Student: What is the target?

Tutor: A bacterial DUF1330 domain-containing protein, possibly just one domain of it. The site is mostly helical, with some adjoining loop residues.

Student: Here is the target sequence: MAFEMLIGIEVSDEQGYRQYREAMMPILKSYGGKFGYDFVVSEVLKSQTPEAINRVFTLIFPDEKTKEAFFTDAEYAKVKERHFKPSVSSVTRISEFTS

And the starting nanobody: QVQLVESGGGLVQPRGSLRLSCAASGFTEEILVMSWYRQAPGKEREMVSTILLKPKRENYSDSVKGRFTISRDNAKNTVYLHMNSLKPEDTAVYYCNAHADGREPWGQGTQVTVSS

The predicted pose of the binder on its target:
């Protein structure tokens, strides 16, 4: 079955984050990856961690090996440095599971 | 209007070959990724192969590696799937997909049937 990651982030630069999403999508799709859910968070009522969260999404991969390949991809690394790191102030890995 | 048109499906015997085509039109941006998916009766649509333009890279599902080859004619915005050593398990509707212009259109699909 597929490997799924549930991620919360704090987006600090909306335009930069949109640029990240557009640049990463071809790379993600080339690994067979996709977004499952994608939410803008109106309010956090409870969190087990102190970092703020204003966006929550899932990433789905064919398997965990493919997820690892995507996150170590050299072109993805460039996109992350250029667009993700300047636009996202924190990352919370809420859960990972087989779906 | 953005459009993907698949062709080349048909009925073939096991160990036979087919070439599928997907012609893309109506896009204003460069198409950086094009993909083939398939859906067999009673199953979920699954990735078969992808081709990324920048950097140039092909990916294949494990079930088709070594038998299928994806290629692209950038001048025509057309992607091909060369299918060799076909098996009954390859029987499915094959769909083309792309990501460009903020959109992810699908073609209508082309049926491939491998009879034993």
């Amino acid at each position: 079955m597929a490997f799924e990651m549930l991620i919360g982030i704090e987006v600090s630069d909306e335009q930069g984050y949109r640029q990240y999403r557009e640049a990463m999508m071809p790379i993600l799709k080339s690994y067979g990856g996709k977004f499952g859910y994608d939410f803008v968070v109106s309010e956090v009522l409870k969190s087990q961690t102190p970092e703020a969260i204003n966006r929550v999404f899932t990433l789905i991969f064919p398997d965990e090996k493919t997820k690892e390949a995507f996150f170590t991809d050299a072109e993805y690394a460039k996109v992350k440095e250029r667009h993700f790191k300047p636009s996202v102030s924190s990352v919370t890995r809420i859960s990972e599971f087989t779906s | 209007q953005v459009q993907l048109v698949e062709s080349g499906g048909g009925l073939v015997q096991p160990r036979g070959s087919l070439r599928l085509s997907c012609a893309a039109s109506g896009f204003t941006e460069e198409i950086l990724v094009m993909s083939w998916y398939r859906q067999a009766p009673g199953k979920e649509r699954e990735m078969v192969s992808t081709i990324l333009l920048k950097p140039k890279r092909e990916n294949y599902s494990d079930s088709v590696k070594g038998r299928f080859t994806i290629s692209r004619d950038n001048a025509k915005n057309t992607v091909y799937l060369h299918m060799n050593s076909l098996k009954p398990e390859d029987t499915a509707v094959y769909y083309c997909n792309a990501h460009a212009d903020g959109r992810e259109p699908w073609g209508q699909g082309t049926q491939v049937t491998v009879s034993s």

Where do they meet?

Tutor: Numbering each chain sequentially, the nanobody's CDRs lie against target Met25, Pro26, Lys29 and Ser30, and reach Asp73 and Glu75. All structures and outcomes here are computed, with no experimental confirmation. Each step makes swaps in the binder and is compared with the incumbent, the best design so far.

Student: What does p.Leu32Ile + p.Leu52Ile do?

Tutor: It ranks far worse, and the binder has no reliable placement. Both leucines, in CDR1 and CDR2, rest on target Pro26, so branching nearer the backbone may spoil that fit.

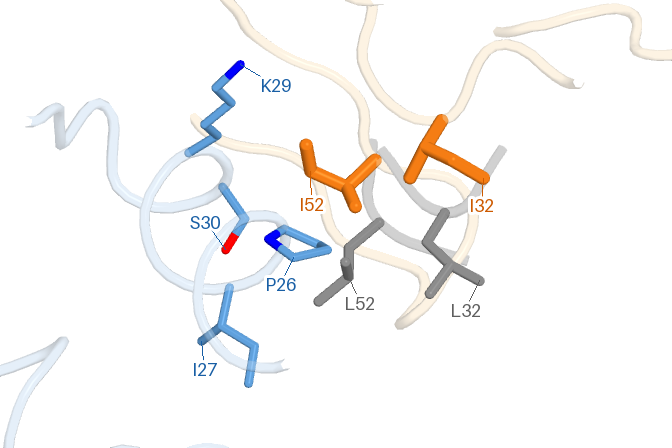
Swaps p.Leu32Ile + p.Leu52Ile near target Pro26 and Ser30, with old side chains gray, new ones orange and target residues blue. Here and below, any dashes link polar atoms that lie close in one sampled model; a bond that most other predictions lack is treated as absent in the text.

Student: And p.Met34Tyr + p.Asn59Arg?

Tutor: Predicted binding is improved, making this the incumbent. In CDR2, Arg59 keeps the asparagine's hydrogen bond to the target's Ser30 backbone and also lies against target Tyr31. Its reach plausibly helps, though the swaps come together. Neither residue at 34 steadily touches the target.

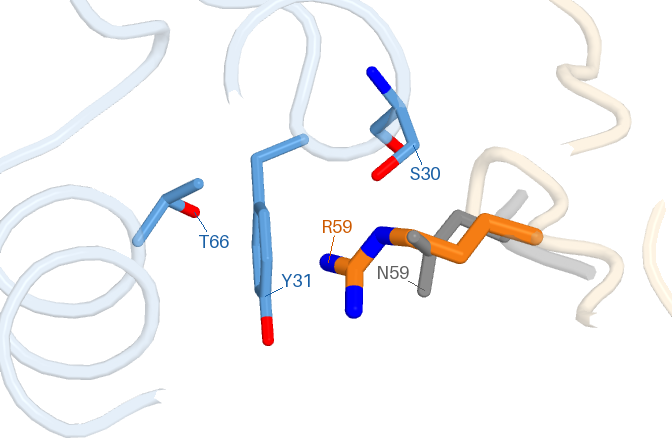
Swap p.Asn59Arg near target Ser30 and Tyr31.

Student: How about p.Val33Ile + p.Gly102Leu?

Tutor: It is strongly disfavored by the calculation, with no dependable pose. Val33 sits against target Pro26, Lys29 and Ser30, while CDR3's Gly102 grazes target Glu22. Either larger replacement might crowd the interface.

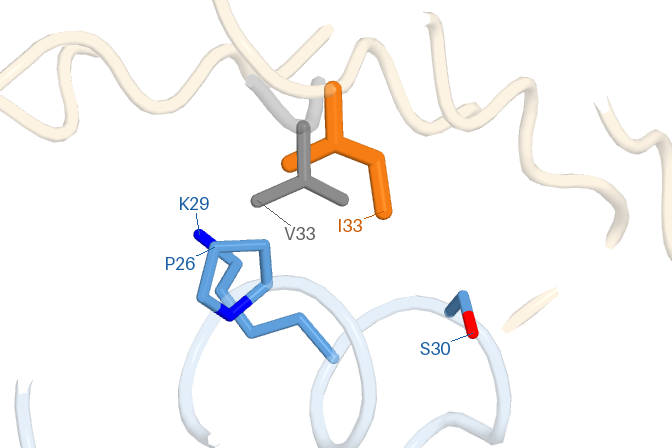
Swap p.Val33Ile near target Pro26, Lys29 and Ser30.

Student: What about p.Glu29Asp + p.Val33Ala?

Tutor: That ranks worse. CDR1's Asp29 escapes a like-charge approach to target Glu22, but Ala33 only brushes Pro26, and binder Thr50 loses its hydrogen bond to target Ser30. A new salt bridge from binder Glu44 to target Lys34 apparently cannot compensate.

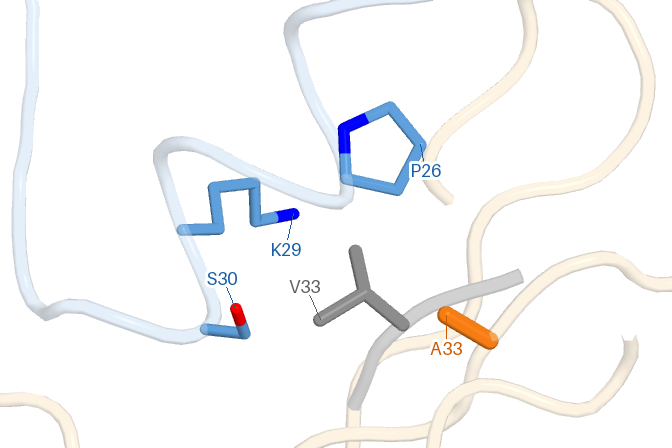
Swap p.Val33Ala near target Pro26, Lys29 and Ser30.

Student: And p.Glu58Thr + p.Arg59Asn?

Tutor: It is expected to be a weaker binder. Position 58 has no steady contact either way. Asn59 keeps the backbone hydrogen bond but loses target Tyr31, which supports the case for arginine.

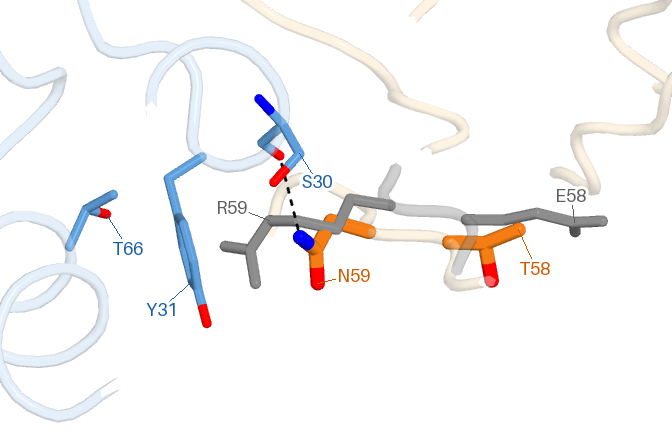
Swaps p.Glu58Thr + p.Arg59Asn near target Ser30 and Tyr31.

Student: What happens with p.Leu52Ser + p.Glu104Asp?

Tutor: Predicted binding is reduced. CDR3's Asp104 forms a salt bridge with target Lys29, which glutamate only skims in the incumbent. But small, polar Ser52 gives up leucine's packing against Pro26 and Ser30, probably the greater loss.

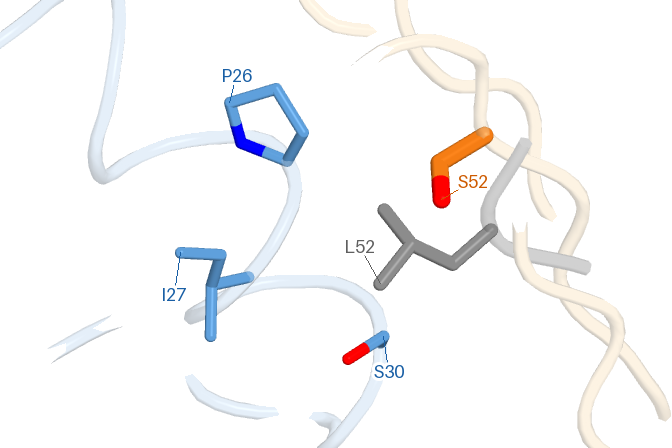
Swap p.Leu52Ser near target Pro26 and Ser30.

Student: And p.Leu32Val + p.Arg59Ser?

Tutor: It ranks much worse, and its placement is uncertain. Both side chains shorten, possibly withdrawing from target Pro26 and Tyr31 respectively.

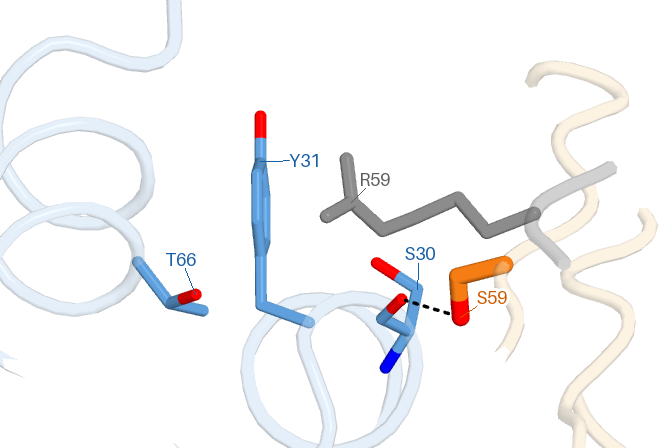
Swap p.Arg59Ser near target Ser30 and Tyr31.

Student: How does p.Leu52Phe + p.Arg59Asn fare?

Tutor: The calculation heavily disfavors it and finds no convincing pose. Asn59 costs less in its earlier pairing, so the rigid phenyl ring may fit poorly against target Pro26 and Ser30.

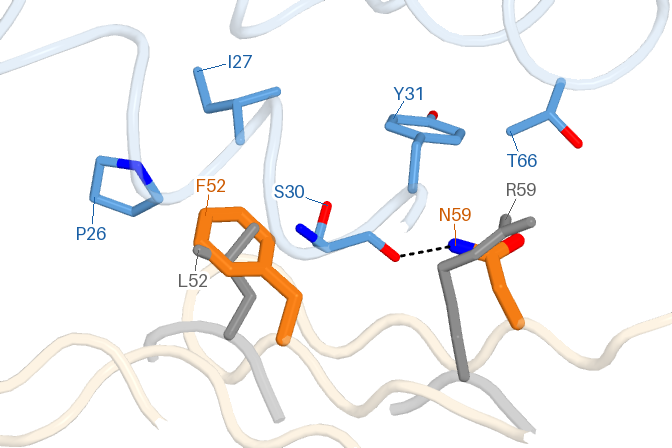
Swaps p.Leu52Phe + p.Arg59Asn near target Pro26, Ser30 and Tyr31.

Student: What of p.Asn97Trp + p.Ala98Arg?

Tutor: Predicted binding is greatly reduced, and the pose is unresolved. In CDR3, Asn97 hydrogen-bonds to target Lys29 and Ala98 grazes it. Tryptophan lacks asparagine's acceptor oxygen, and arginine could repel the lysine.

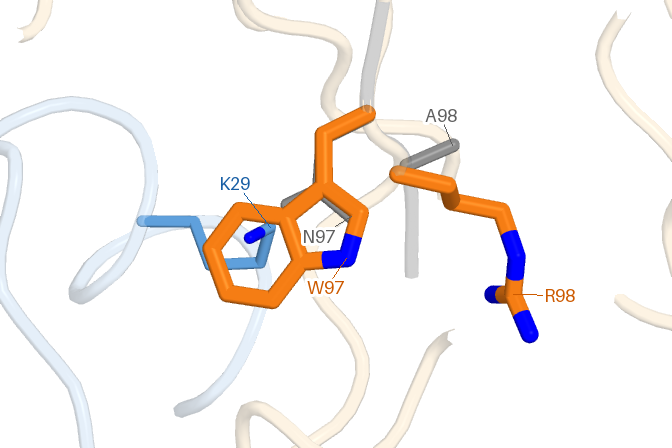
Swaps p.Asn97Trp + p.Ala98Arg, overlaid on the earlier pose, near target Lys29.

Student: And p.Gly102Pro + p.Glu104Ile?

Tutor: It ranks far worse, with no trustworthy placement. The original residues touch the target only lightly, so contacts explain little. Proline might distort CDR3, and isoleucine removes a negative charge near target Lys29.

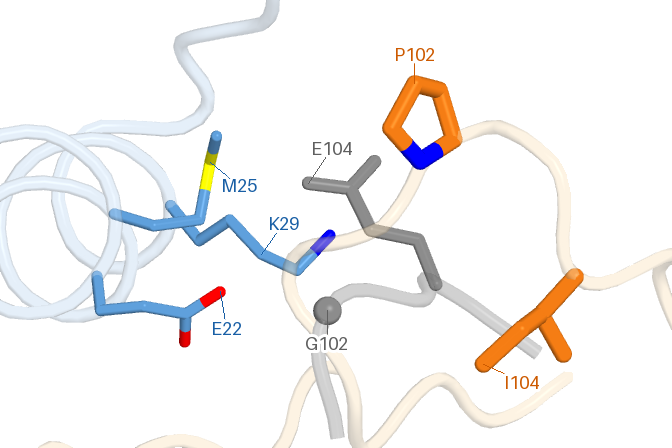
Swaps p.Gly102Pro + p.Glu104Ile, overlaid on the earlier pose, near target Glu22, Met25 and Lys29.

Student: What about p.Arg57Lys + p.Asp101Pro?

Tutor: This is favored by the calculation and becomes the incumbent. CDR2's Lys57 drops arginine's salt bridge to target Asp73, and position 101 in CDR3 makes no steady contact before or after. Binder Arg59 now hydrogen-bonds to Ser30 and Tyr31, and framework Met47 meets target Gly32, though Val33 loses some packing. The benefit may be indirect, and neither swap can claim it alone.

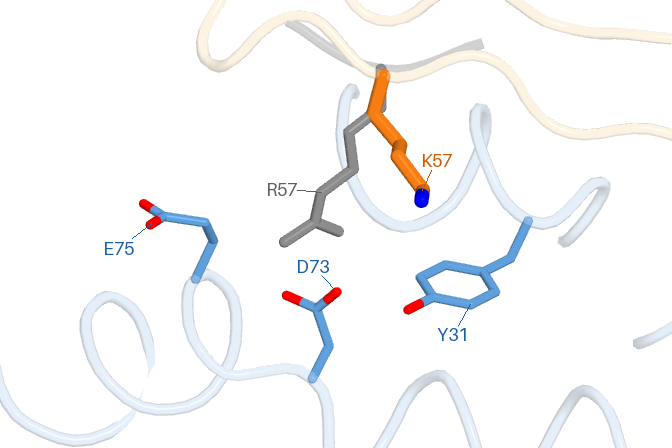
Swap p.Arg57Lys near target Tyr31, Asp73 and Glu75.

Student: And p.Thr50Asn + p.Glu104Ile?

Tutor: It is expected to be a much weaker binder, without a settled pose. In the incumbent, CDR2's Thr50 nestles against target Ser30 and hydrogen-bonds to its backbone, while Glu104 forms a salt bridge with Lys29. Isoleucine cannot make that bridge, and asparagine may fit differently.

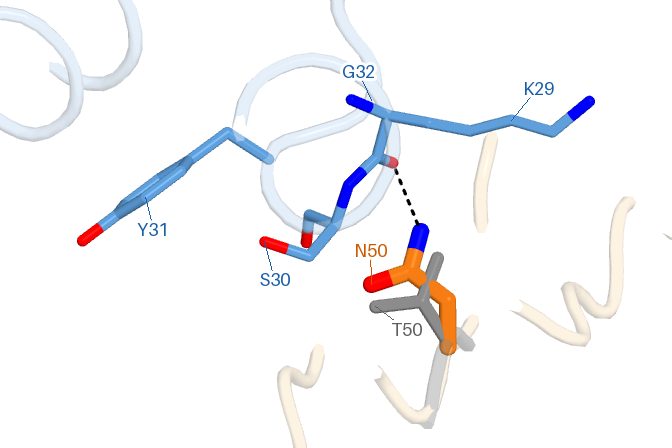
Swap p.Thr50Asn near target Lys29, Ser30 and Gly32.

Student: How about p.Ser35Lys + p.Glu104Ile?

Tutor: That ranks far worse, and no pose is credible. Ser35 just reaches target Lys29, so adding a positive charge there while removing the acid at 104 probably makes the lysine's surroundings repulsive.

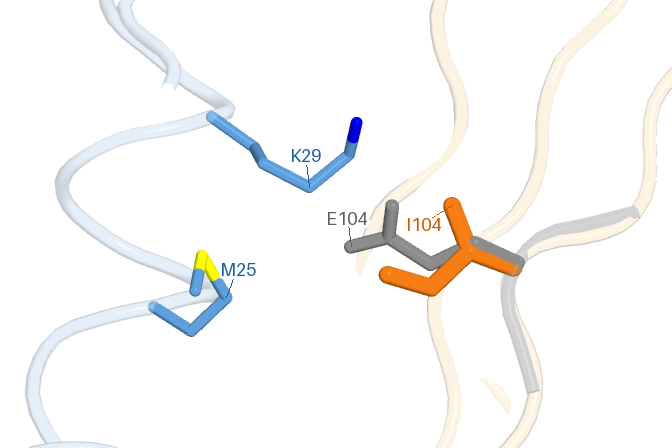
Swap p.Glu104Ile, overlaid on the earlier pose, near target Met25 and Lys29.

Student: And p.Thr50His + p.His99Trp?

Tutor: Predicted binding is sharply reduced. His50 trades the hydrogen bond to Ser30 for bonds to the target backbone at Lys29 and Gly32, and binder Met47 loses Gly32. CDR3's Trp99 covers target Met25, Pro26 and Lys29, as histidine does. These contacts do not explain so large a drop.

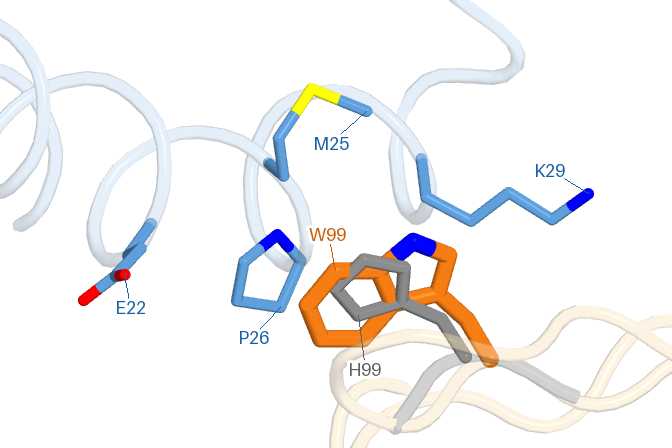
Swap p.His99Trp near target Met25, Pro26 and Lys29.

Student: What does p.Val33Ala + p.Thr50Ile do?

Tutor: It is strongly disfavored by the calculation, with the placement in doubt. Alanine offers target Pro26 less surface, and isoleucine lacks threonine's hydroxyl, the likely partner of the Ser30 backbone.

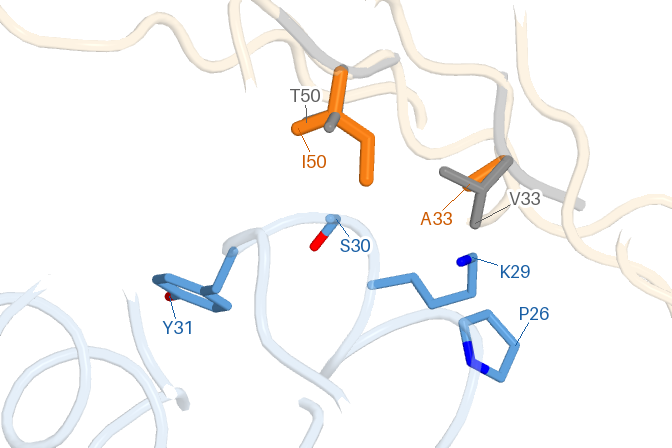
Swaps p.Val33Ala + p.Thr50Ile, overlaid on the earlier pose, near target Pro26 and Ser30.

Student: And p.Leu32Lys + p.Glu104Leu?

Tutor: It ranks worse. Lys32 still leans on target Pro26, presumably through its carbon chain. Leu104 loses the salt bridge to Lys29, and binder Asn97 loses its hydrogen bond there too, a likely source of the decline.

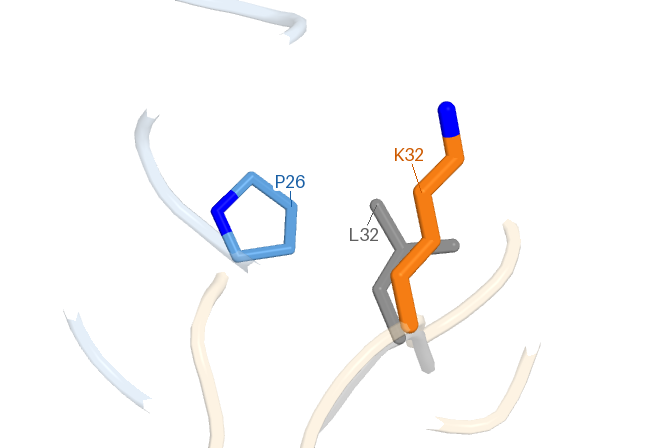
Swap p.Leu32Lys near target Pro26.

Student: What about p.Arg59Leu + p.His99Gly?

Tutor: Expect a far weaker binder, with no reliable pose. Leucine cannot reproduce Arg59's hydrogen bonds or the salt bridge it makes with target Asp73 in the incumbent. Glycine has no side chain to cover Met25, Pro26 and Lys29.

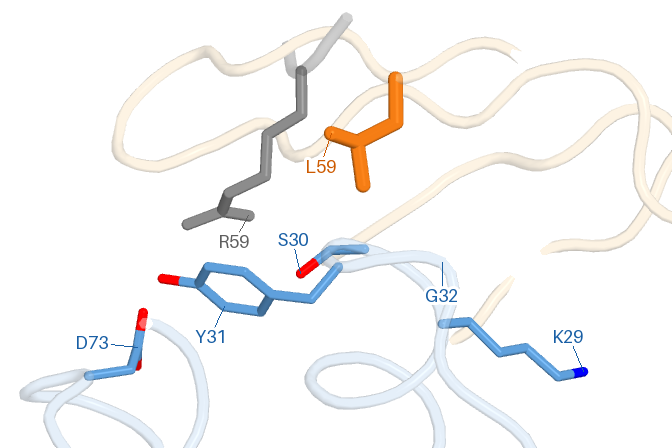
Swap p.Arg59Leu near target Ser30, Tyr31 and Asp73.

Student: And p.Thr50Trp + p.Glu104Gln?

Tutor: It ranks much worse, and the pose is uncertain. Tryptophan may be too bulky beside target Ser30, and glutamine keeps glutamate's shape but lacks the charge that pairs with Lys29.

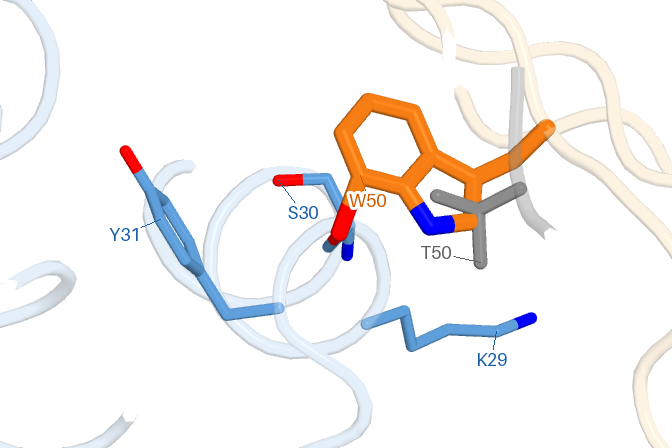
Swap p.Thr50Trp near target Lys29, Ser30 and Tyr31.

Student: How does p.Thr28Val + p.His99Tyr fare?

Tutor: It is expected to be a stronger binder and becomes the incumbent. Position 28, in CDR1, has no steady contact either way. Tyr99 covers target Met25, Pro26 and Lys29 as histidine does, binder Val33 regains Lys29, and a like-charge approach between binder Asp62 and target Asp63 disappears. Tyrosine may fit more snugly, but its effect is not isolated.

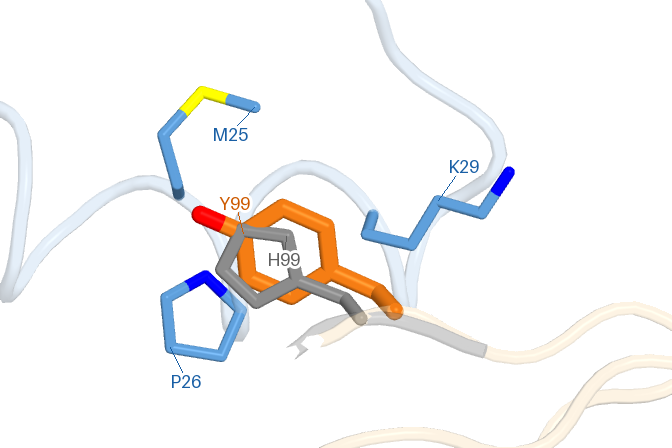
Swap p.His99Tyr near target Met25, Pro26 and Lys29.

Student: Which design is best overall?

Tutor: This last one, which ranks far better than the start and has a confidently predicted interface. It carries p.Thr28Val + p.Met34Tyr + p.Arg57Lys + p.Asn59Arg + p.His99Tyr + p.Asp101Pro.

Its sequence is: QVQLVESGGGLVQPRGSLRLSCAASGFVEEILVYSWYRQAPGKEREMVSTILLKPKKERYSDSVKGRFTISRDNAKNTVYLHMNSLKPEDTAVYYCNAYAPGREPWGQGTQVTVSS

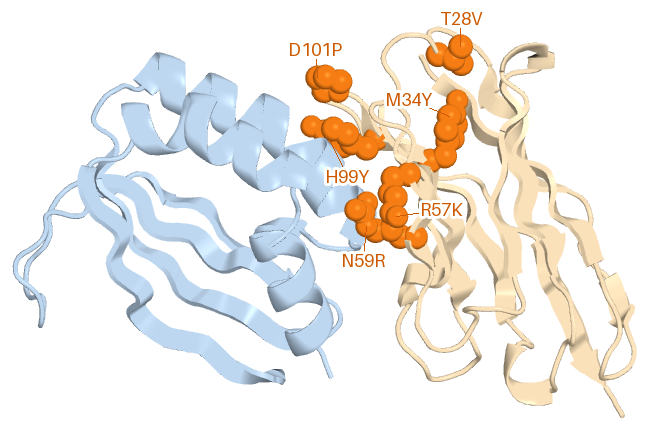
The whole final complex, with the target pale blue, the binder pale orange and side chains that differ from the start as orange spheres.

Student: So what does this target want from a binder?

Tutor: The predictions favor nonpolar cover for target Pro26 from binder Leu32, Val33 and Leu52, with Tyr99's ring spanning Met25, Pro26 and Lys29. They favor an acid at binder 104 and a hydrogen-bond acceptor at 97 for target Lys29, compact Thr50 against Ser30, and long, positive Arg59 reaching Ser30, Tyr31 and Asp73.

Since the swaps come in pairs, individual blame is tentative. Still, the calculation disfavors designs that resize or rebranch the side chains at 32, 33 and 52, replace Thr50, shorten Arg59, strip the ring from 99, neutralize Glu104 or bring positive charge near target Lys29.